The target is a GYD family protein from Natrialbaceae.

Target sequence: MPPYITLWQFTEQGAASIRDSPDRIDRIEEQFEDLGGELESFDMLMGQYDTITISEFPDVETAAQAVLSVTEAGNVRLDIPQVFERDATREGLESMP

Starting antibody Fv, with the heavy and light chains each numbered sequentially: VH: QVQLVQSGAEVKKPGSSVKVSCKASGGTSDSPLISWVRQAPGQGLEWMGWIVRVTGTPNYAQKFQGRVIITADESSNTAYMELNSLKSEDTAVYYCAKGEYYYTPDGYRGLPSGFAIWGQGTMVTVSS VL: DIVLTQTPLSLPVSLGDQASISCRSSQSLLNNLGKNKLHWYLQKPGQSPKLLIYKASNRASGVPDRFSGSGSGTDFTLKISRVEAEDLGVYFCSQNLRQRSITFGAGTKLELK

Computed backbone of the complex, before any changes:
Amino acid sequence: MPPYITLWQFTEQGAASIRDSPDRIDRIEEQFEDLGGELESFDMLMGQYDTITISEFPDVETAAQAVLSVTEAGNVRLDIPQVFERDATREGLESMP
Amino acid sequence: QVQLVQSGAEVKKPGSSVKVSCKASGGTSDSPLISWVRQAPGQGLEWMGWIVRVTGTPNYAQKFQGRVIITADESSNTAYMELNSLKSEDTAVYYCAKGEYYYTPDGYRGLPSGFAIWGQGTMVTVSS
Amino acid sequence: DIVLTQTPLSLPVSLGDQASISCRSSQSLLNNLGKNKLHWYLQKPGQSPKLLIYKASNRASGVPDRFSGSGSGTDFTLKISRVEAEDLGVYFCSQNLRQRSITFGAGTKLELK
């Protein structure tokens, strides 16, 4: 089952209530399980994006639904959805000079 | 408040197939993942697989891969489990099961891990 | 597959006794987010299983506080502080560390002496 990588940005609402982030991570994990997926990791970032998740899903359609469902609460947004399958990512890296 | 109602008991011959239905009703927010679990007489519980109703994407336990087909009809909120090439050891009660959403004062919460809601069970008897 | 070993397989009690049931996993059930993916069910005679405890220690809705779960990693315990008649039946532990491989323990029958 391929992993999917998602980069997130906080909205103004999400940044204002950052103390709720542990509860939000728990909710995301449960939402992903509800769609047959798994949240493998969650990390904070510095720079253009605020957080990164690595997850597994049975297919890209399910991954997309799970990721979009997270945005419904208005705390995060997807600036550019970046969902990569593991095998495609490895081929890209192997072709680098 | 969500309820799972299954189709009635069936008696089957070895080599045939059975298709059990599981209809979800009630509640305002419905978990899309439905699992199938069976229990042979006097035995423990055995997970068979699940389906994500909204995408139609199934996943099967390795033991049942190739014999089980799990499907869903989103318009009727019904999932189906079909088990092919039946043997006497497939005699069991077949359950559908799913999670249950809960709410907190700060809004909607997700699903606890585990099967909070179970159908009433469907007895399938395979006799030669 | 992750094997769950329950002990004892049969637990005779008197009403009002404390009861303790063990579930041991062949692998750690603690995921990368720090959650123990271990759940407890009760199946009364002639009934469907009922969720009692999820994620090792959280009581499901409507479950009395005489039920408590504890443990982490590979060793888990379900306790009933004062057994009542409606608590009799078979107790199962279950794990979903991976959503694609769900397994159950063999069960522990709680029965009157």
């Amino acid at each position: 089952m391929p992993p999917y990588i998602t980069l997130w940005q906080f909205t103004e609402q999400g940044a204002a209530s950052i103390r709720d982030s542990p509860d939000r991570i728990d909710r995301i994990e449960e939402q992903f399980e509800d769609l047959g997926g798994e949240l493998e990791s969650f990390d904070m970032l510095m720079g253009q994006y605020d957080t990164i998740t690595i997850s597994e899903f049975p297919d890209v359609e399910t991954a997309a639904q799970a990721v979009l469902s997270v945005t419904e609460a208005g705390n995060v947004r997807l600036d550019i959805p970046q969902v990569f399958e593991r095998d495609a990512t490895r081929e890209g890296l192997e072709s680098m000079p | 408040q969500v309820q799972l109602v299954q189709s009635g008991a069936e008696v089957k011959k070895p080599g045939s197939s059975v298709k059990v239905s599981c209809k979800a009703s009630g509640g305002t927010s419905d978990s899309p993942l439905i699992s199938w679990v069976r229990q042979a007489p006097g035995q423990g519980l055995e997970w068979m697989g699940w389906i994500v109703r909204v995408t139609g994407t199934p996943n099967y336990a390795q033991k049942f891969q190739g014999r089980v087909i799990i499907t869903a009809d989103e318009s009727s909120n019904t999932a189906y489990m079909e088990l092919n090439s039946l043997k006497s050891e497939d005699t069991a009660v077949y359950y559908c099961a799913k999670g249950e959403y809960y709410y907190t004062p700060d809004g909607y919460r997700g699903l606890p891990s585990g099967f909070a809601i179970w159908g009433q069970g469907t007895m399938v008897t395979v006799s030669s | 597959d992750i094997v769950l070993t329950q002990t004892p397989l049969s637990l005779p009690v008197s009403l009002g006794d404390q009861a303790s049931i063990s579930c041991r996993s062949s692998q750690s059930l603690l995921n990368n987010l720090g959650k123990n993916k271990l759940h407890w069910y009760l199946q009364k005679p002639g009934q469907s299983p009922k969720l009692l405890i999820y994620k090792a220690s959280n009581r499901a809705s409507g479950v009395p506080d005489r039920f408590s779960g504890s443990g982490s990693g590979t060793d888990f315990t379900l306790k009933i502080s004062r057994v009542e008649a409606e608590d009799l039946g078979v107790y199962f532990c279950s794990q979903n560390l991976r959503q694609r491989s769900i397994t159950f323990g063999a069960g522990t029958k709680l029965e009157l002496k």

All structures and binding effects described here come from computation rather than measurement.

## Heavy Tyr108 to Asp

The first variant changes heavy Tyr108, in CDR-H3, to Asp and is predicted to bind more tightly than the starting design. The tyrosine only grazes target Arg27. The aspartate forms a salt bridge with that arginine, hydrogen bonds to target Gln31 and packs against target Arg27 and Ala73, while the backbone of heavy Arg109 also gains a bond to Gln31. A short acidic side chain appears to suit this basic spot on a largely acidic surface. The variant becomes the current lead.

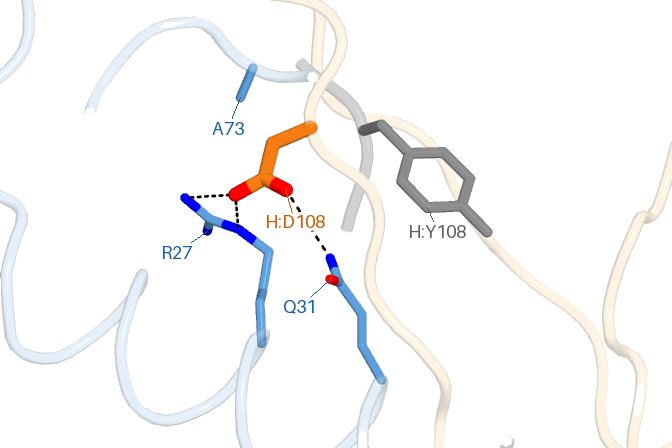
Heavy Tyr108 to Asp near target Arg27, Gln31 and Ala73, with the old binder overlaid on the new pose, the old side chain gray, the new one orange and target residues blue. Each close-up shows one of several predicted models, with close polar atoms joined by dashes; the discussion ignores those that don't recur across predictions.

## Heavy Gly110 to Arg

Changing heavy Gly110 to Arg leaves the score about level with the current lead. The CDR-H3 glycine hardly meets the target, whereas arginine packs against target Arg27 and Glu30 and pairs with the latter's charge. However, heavy Thr104 loses target Arg27, heavy Asp108 loses target Ala73, and heavy Arg109 loses its bond to target Gln31. These losses plausibly cancel the gain, and glycine stays.

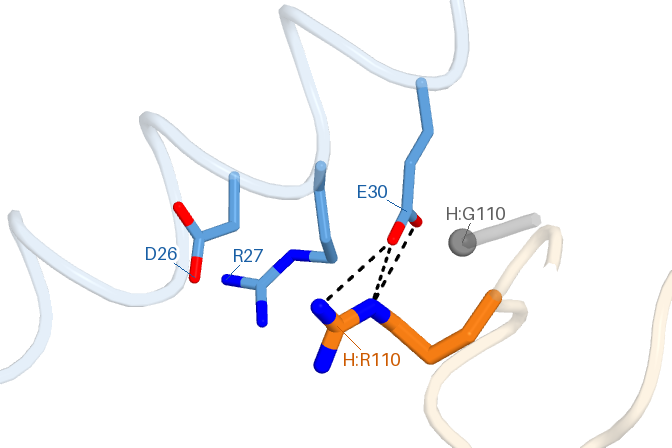
Heavy Gly110 to Arg, with target Asp26, Arg27 and Glu30.

## Heavy Arg109 to Ser

With heavy Arg109 changed to Ser, the variant underperforms in silico and is set aside. The backbone bond to target Gln31 disappears, and serine finds no stable contact. Elsewhere in CDR-H3, Tyr101 loses its bond to target Asp34, and Thr104 and Asp108 stop packing on target Arg27. Despite some new contacts, the pattern suggests that the arginine helps position the loop.

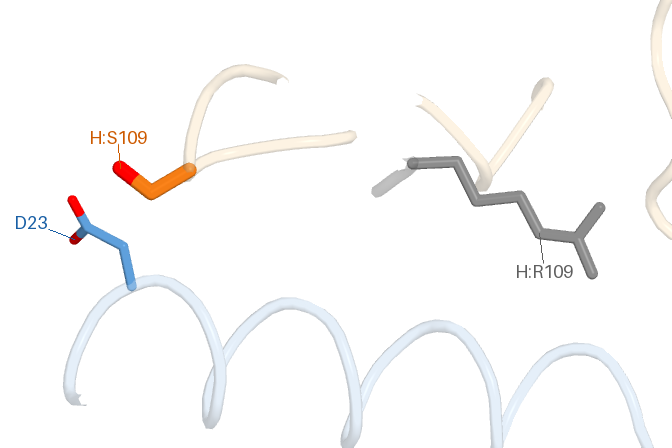
Heavy Arg109 to Ser near target Asp23, with the old binder overlaid on the new pose.

## Heavy Gly110 to Glu

A change of heavy Gly110 to Glu scores below the current lead. It puts a negative charge close to target Glu30, which glycine only brushed. As with arginine here, heavy Thr104 and Asp108 lose packing, and this time heavy Tyr101 also loses its bond to target Asp34. Either side chain seems to disturb the loop, but glutamate adds likely repulsion where arginine offered compensation. Glycine is retained.

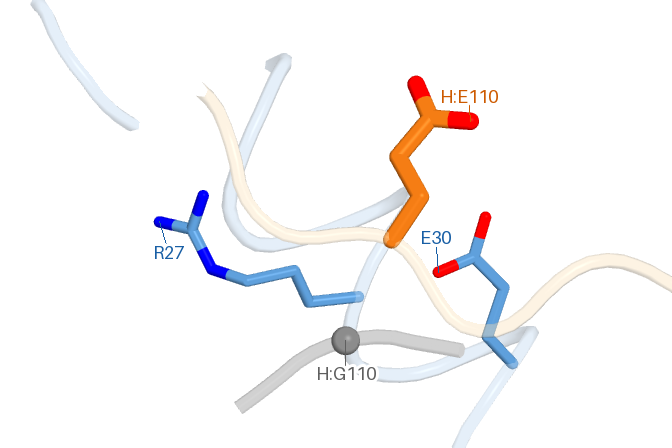
Heavy Gly110 to Glu, with target Arg27 and Glu30.

## Heavy Ser31 to Gly

Replacing heavy Ser31 with Gly makes no appreciable difference to predicted binding. In the current lead this CDR-H1 serine has only marginal contact with target Asp34, and the same is true of glycine. The hydroxyl appears dispensable, but the change is not adopted.

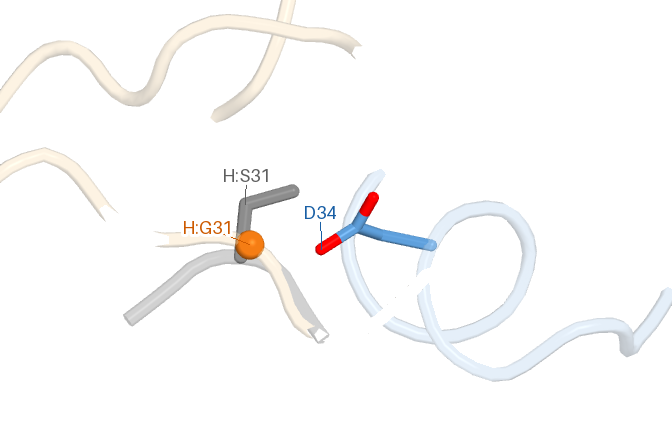
Heavy Ser31 to Gly, with target Asp34.

## Heavy Leu111 to Lys

The variant changing heavy Leu111 to Lys is predicted to bind more weakly. Leucine, in CDR-H3, packs on target Glu30 and Asp34 and bonds to Glu30 through its backbone. Lysine keeps that bond but loses the packing on Glu30 and forms no salt bridge, and heavy Arg109 loses its bond to target Gln31. The position may value packing over charge, even among acidic neighbours. Leucine stays.

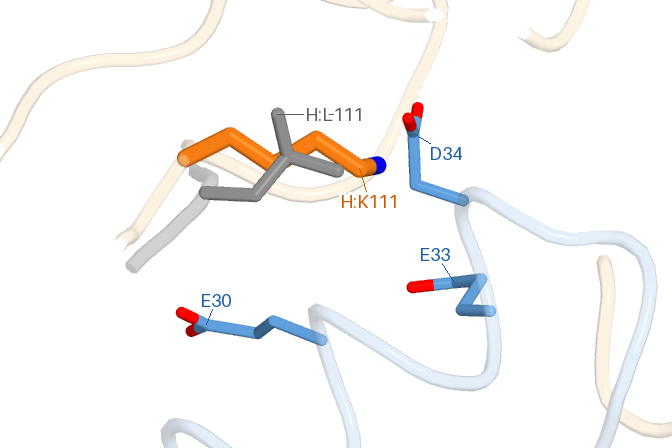
Heavy Leu111 to Lys, with target Glu30, Glu33 and Asp34.

## Light Lys35 to Ile

Changing light Lys35 to Ile gives a score much like the current lead's. This CDR-L1 position gives up a salt bridge with target Asp26 and instead packs on target Glu29, while light Lys55 gains packing on target Glu30. The exchange seems roughly even, and the change is not carried forward.

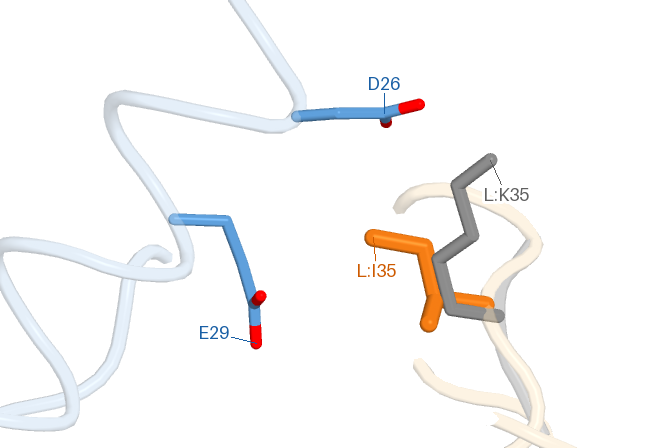
Light Lys35 to Ile, with target Asp26 and Glu29.

## Heavy Arg109 to Asp

When heavy Arg109 becomes Asp, the variant scores below the current lead. Like serine, aspartate loses the backbone bond to target Gln31 and makes no lasting contact. Heavy Tyr101 again loses its bond to target Asp34, and heavy Thr104 and Asp108 their packing on target Arg27, although other packing appears. Since neutral and acidic replacements share these losses, removal of the arginine is the likelier cause than the added negative charge. Arginine is kept.

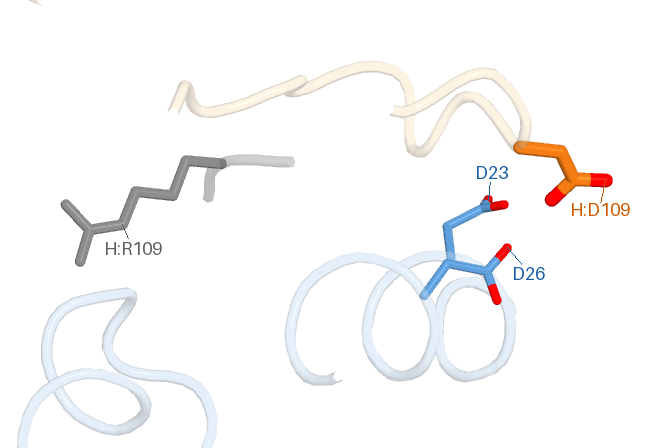
Heavy Arg109 to Asp near target Asp23 and Asp26, with the old binder overlaid on the new pose.

## Heavy Leu33 to Thr

Heavy Leu33 to Thr is predicted to bind far more weakly than the current lead. The CDR-H1 leucine packs on target Asp34, and their backbones share a hydrogen bond. Threonine bonds to the Asp34 backbone but loses the packing, and light Asn96 and Gln99 both lose bonds to target Glu33. The larger, nonpolar leucine may therefore help seat both chains against this helix, and it is retained.

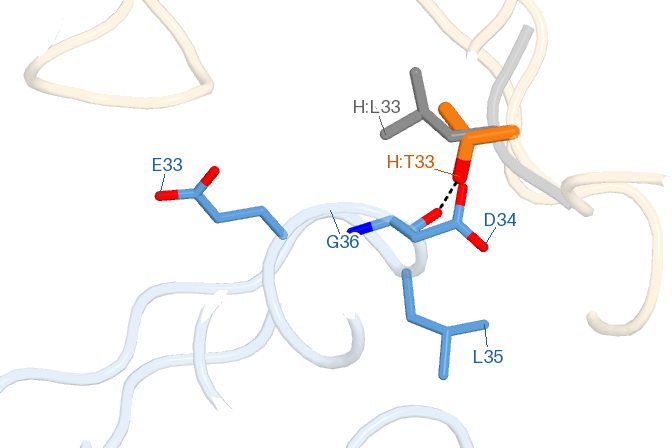
Heavy Leu33 to Thr, with target Glu33, Asp34, Leu35 and Gly36.

## Light Gln99 to Ile

With light Gln99 changed to Ile, performance in silico is essentially unchanged. This CDR-L3 position loses its bond to the backbone of target Glu33 but keeps its own backbone bond to target Glu38. Its packing on target Glu33, Gly36 and Glu38 extends to Gly37, while heavy Pro32 and Thr55 lose packing. The gains and losses apparently balance, and glutamine stays.

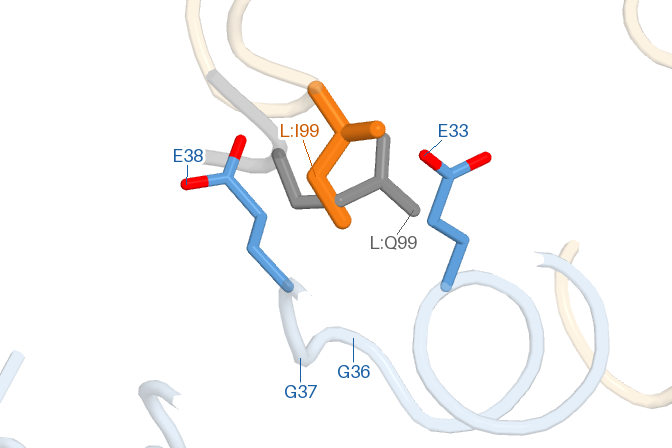
Light Gln99 to Ile, with target Glu33, Gly36, Gly37 and Glu38.

## Heavy Val54 to Ile

The change of heavy Val54 to Ile scores on a par with the current lead. In CDR-H2, valine only just reaches target Leu35 and Gln65, and the longer isoleucine packs on both. The added contact brings no evident predicted benefit and is not carried forward.

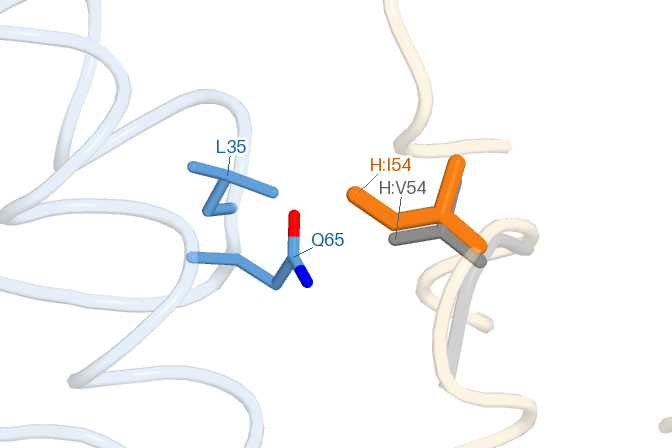
Heavy Val54 to Ile, with target Leu35 and Gln65.

## Heavy Pro32 to Asn

Changing heavy Pro32 to Asn gives a variant that outperforms the current lead in silico. Proline, in CDR-H1, packs on target Asp34 and Leu35 but has no backbone NH to donate. Asparagine preserves that packing and bonds to Asp34 through both backbone and side chain. Heavy Leu33 gains a further backbone bond to Asp34, heavy Thr57 packs on target Asp59, and heavy Arg109 bonds to target Ser69. Supplying donors to the Asp34 carboxylate probably explains much of the improvement. This variant, which retains heavy Asp108, becomes the current lead.

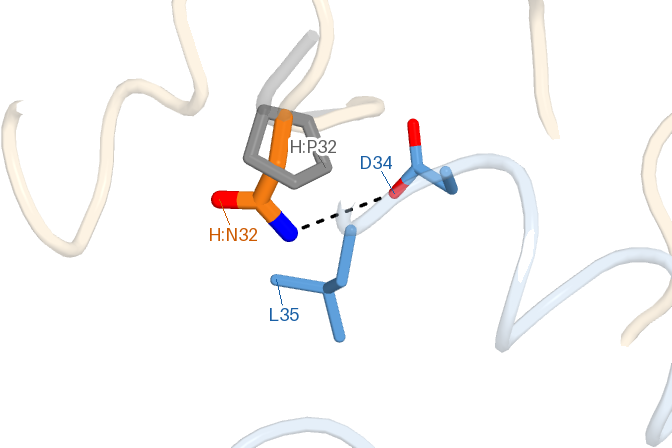
Heavy Pro32 to Asn, with target Asp34 and Leu35.

## Heavy Val54 to Ser

Replacing heavy Val54 with Ser has little effect on the score. In the current lead valine packs on target Gln65; serine hydrogen bonds to it instead, and heavy Arg109 loses its bond to target Ser69. Together with the isoleucine result, this suggests a position tolerant of both size and polarity. Valine remains.

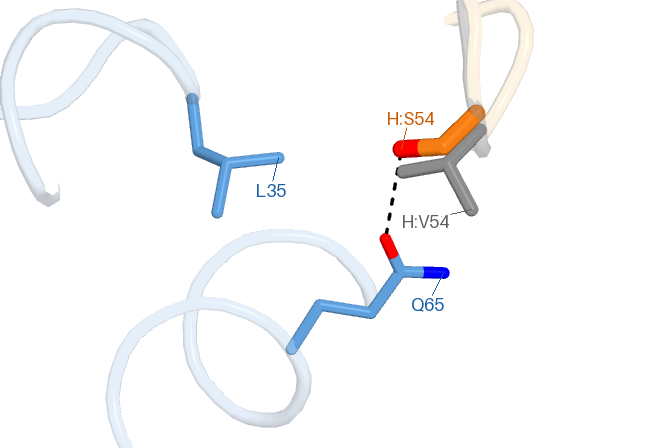
Heavy Val54 to Ser, with target Leu35 and Gln65.

## Light Leu97 to Tyr

Light Leu97 to Tyr is predicted to bind about as tightly as the current lead. The CDR-L3 leucine skims target Glu38, and tyrosine makes no persistent contact. Glu38 loses its interactions with light Gln99 and its salt bridge with light Arg98, but gains light Asn31 and Lys37 as partners. This looks like an even trade, and the change is not kept.

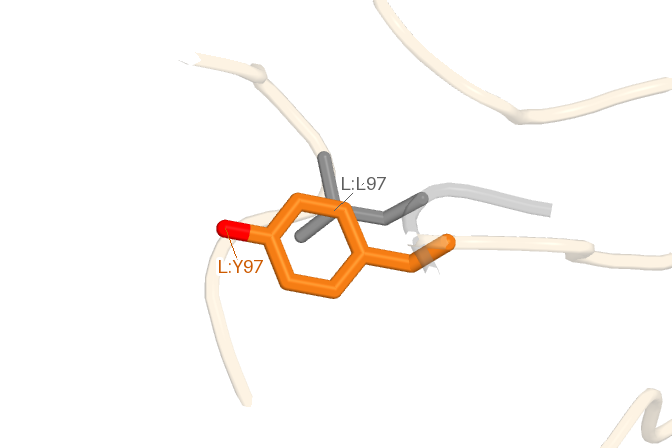
Light Leu97 to Tyr, with no target residue near enough to be drawn.

## Heavy Leu111 to Tyr

A variant with heavy Leu111 changed to Tyr roughly matches the current lead in silico. Tyrosine keeps the backbone bond to target Glu30 and the packing on target Asp34, adding a bond to Asp34 and packing on target Glu30 and Glu33. However, heavy Asp108 and Arg109 both lose their bonds to target Gln31. The broader contact, which lysine lacked, may offset this disturbance. Leucine is retained.

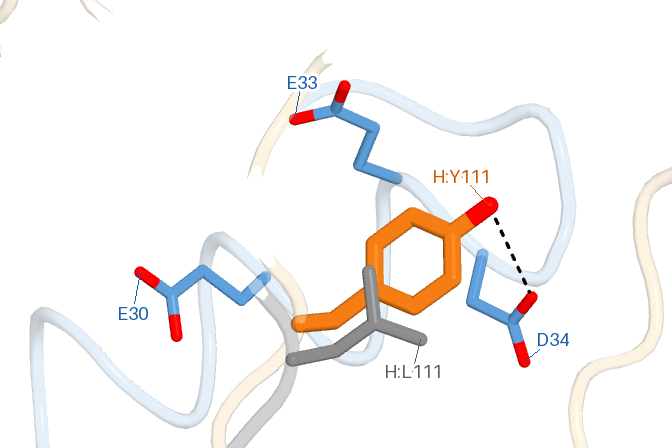
Heavy Leu111 to Tyr, with target Glu30, Glu33 and Asp34.

## Heavy Thr57 to Pro

Changing heavy Thr57 to Pro yields a variant that underperforms in silico. Threonine packs on target Pro58 and Asp59 and hydrogen bonds to Asp59. Proline, unable to donate a hydrogen bond, keeps only the Pro58 packing. Heavy Val52, Val54 and Thr55 also lose packing on target Thr62, Gln65 and Glu61, respectively, suggesting that the rigid ring shifts CDR-H2. Threonine stays.

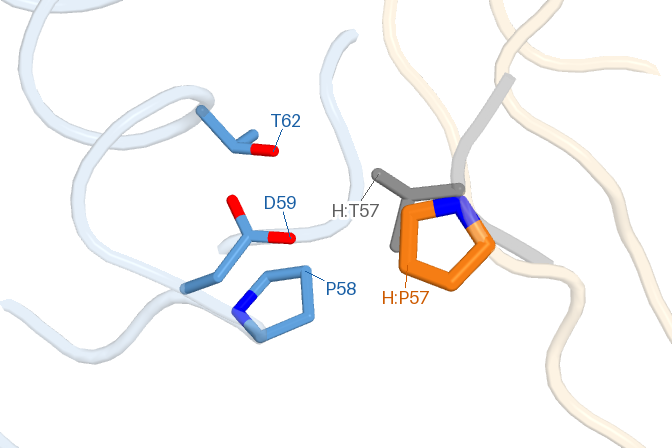
Heavy Thr57 to Pro, with target Pro58, Asp59 and Thr62.

## Light Lys55 to Asn

With light Lys55 changed to Asn, predicted binding is about the same. The CDR-L2 lysine forms salt bridges with target Glu29 and Glu30, whereas asparagine has no stable contact. The contacts do not explain why this loss costs so little, though solvent-exposed ion pairs often contribute weakly. The current lead stands.

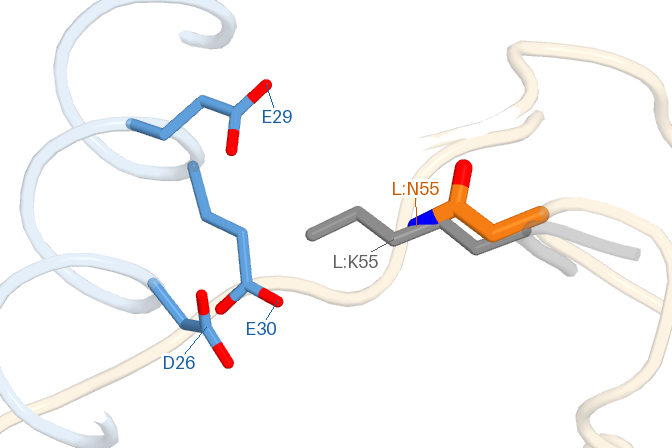
Light Lys55 to Asn, with target Asp26, Glu29 and Glu30.

## Light Leu97 to Ala

Light Leu97 to Ala scores about even with the current lead. Both side chains make only glancing contact with target Glu38, although light Asn31 loses its bond to target Glu29 and light Leu33 its packing on target Ser41. As with tyrosine, side-chain size seems to matter little here, and leucine is kept.

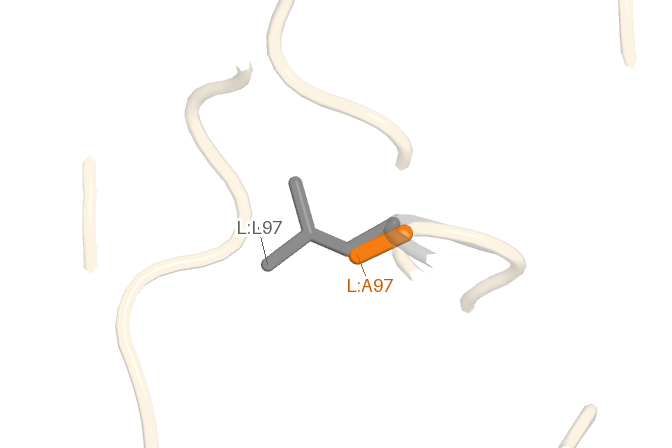
Light Leu97 to Ala, with no target residue near enough to be drawn.

## What the predictions favor

The best design overall combines heavy Tyr108 to Asp with heavy Pro32 to Asn. It scores far above the starting design, and its interface is predicted with moderate confidence.

Final sequence: VH: QVQLVQSGAEVKKPGSSVKVSCKASGGTSDSNLISWVRQAPGQGLEWMGWIVRVTGTPNYAQKFQGRVIITADESSNTAYMELNSLKSEDTAVYYCAKGEYYYTPDGDRGLPSGFAIWGQGTMVTVSS VL: DIVLTQTPLSLPVSLGDQASISCRSSQSLLNNLGKNKLHWYLQKPGQSPKLLIYKASNRASGVPDRFSGSGSGTDFTLKISRVEAEDLGVYFCSQNLRQRSITFGAGTKLELK

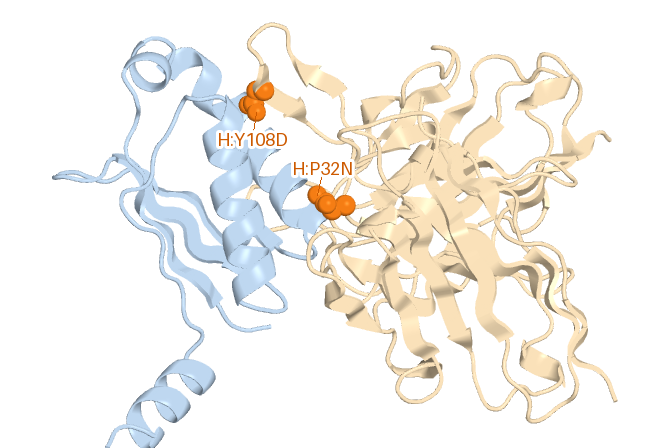
The whole final complex, with the target pale blue, the binder pale orange and the side chains that differ from the start as orange spheres.

The predictions favor a binder centred on the target helix from Arg27 to Leu35. Target Asp34 is best met by hydrogen-bond donors together with packing, as supplied by heavy Asn32, Leu33 and Tyr101. Target Arg27 and Gln31 favor a short acidic residue at heavy 108, with arginine at heavy 109 apparently supporting the loop. Heavy 111 accepts leucine or tyrosine, and heavy 57 favors a donor such as threonine for target Asp59.

The light chain meets target Asp26, Glu29, Glu30, Glu33 and Glu38 with basic side chains, though light Lys35 and Lys55 can each be replaced at little predicted cost. Heavy 31 and 54 and light 97 and 99 also tolerate the changes tried. The predictions disfavor threonine at heavy 33, proline at heavy 57, serine or aspartate at heavy 109, lysine at heavy 111, and an acid at heavy 110 beside target Glu30. Added contacts appear most useful when they leave those of the neighbouring residues intact.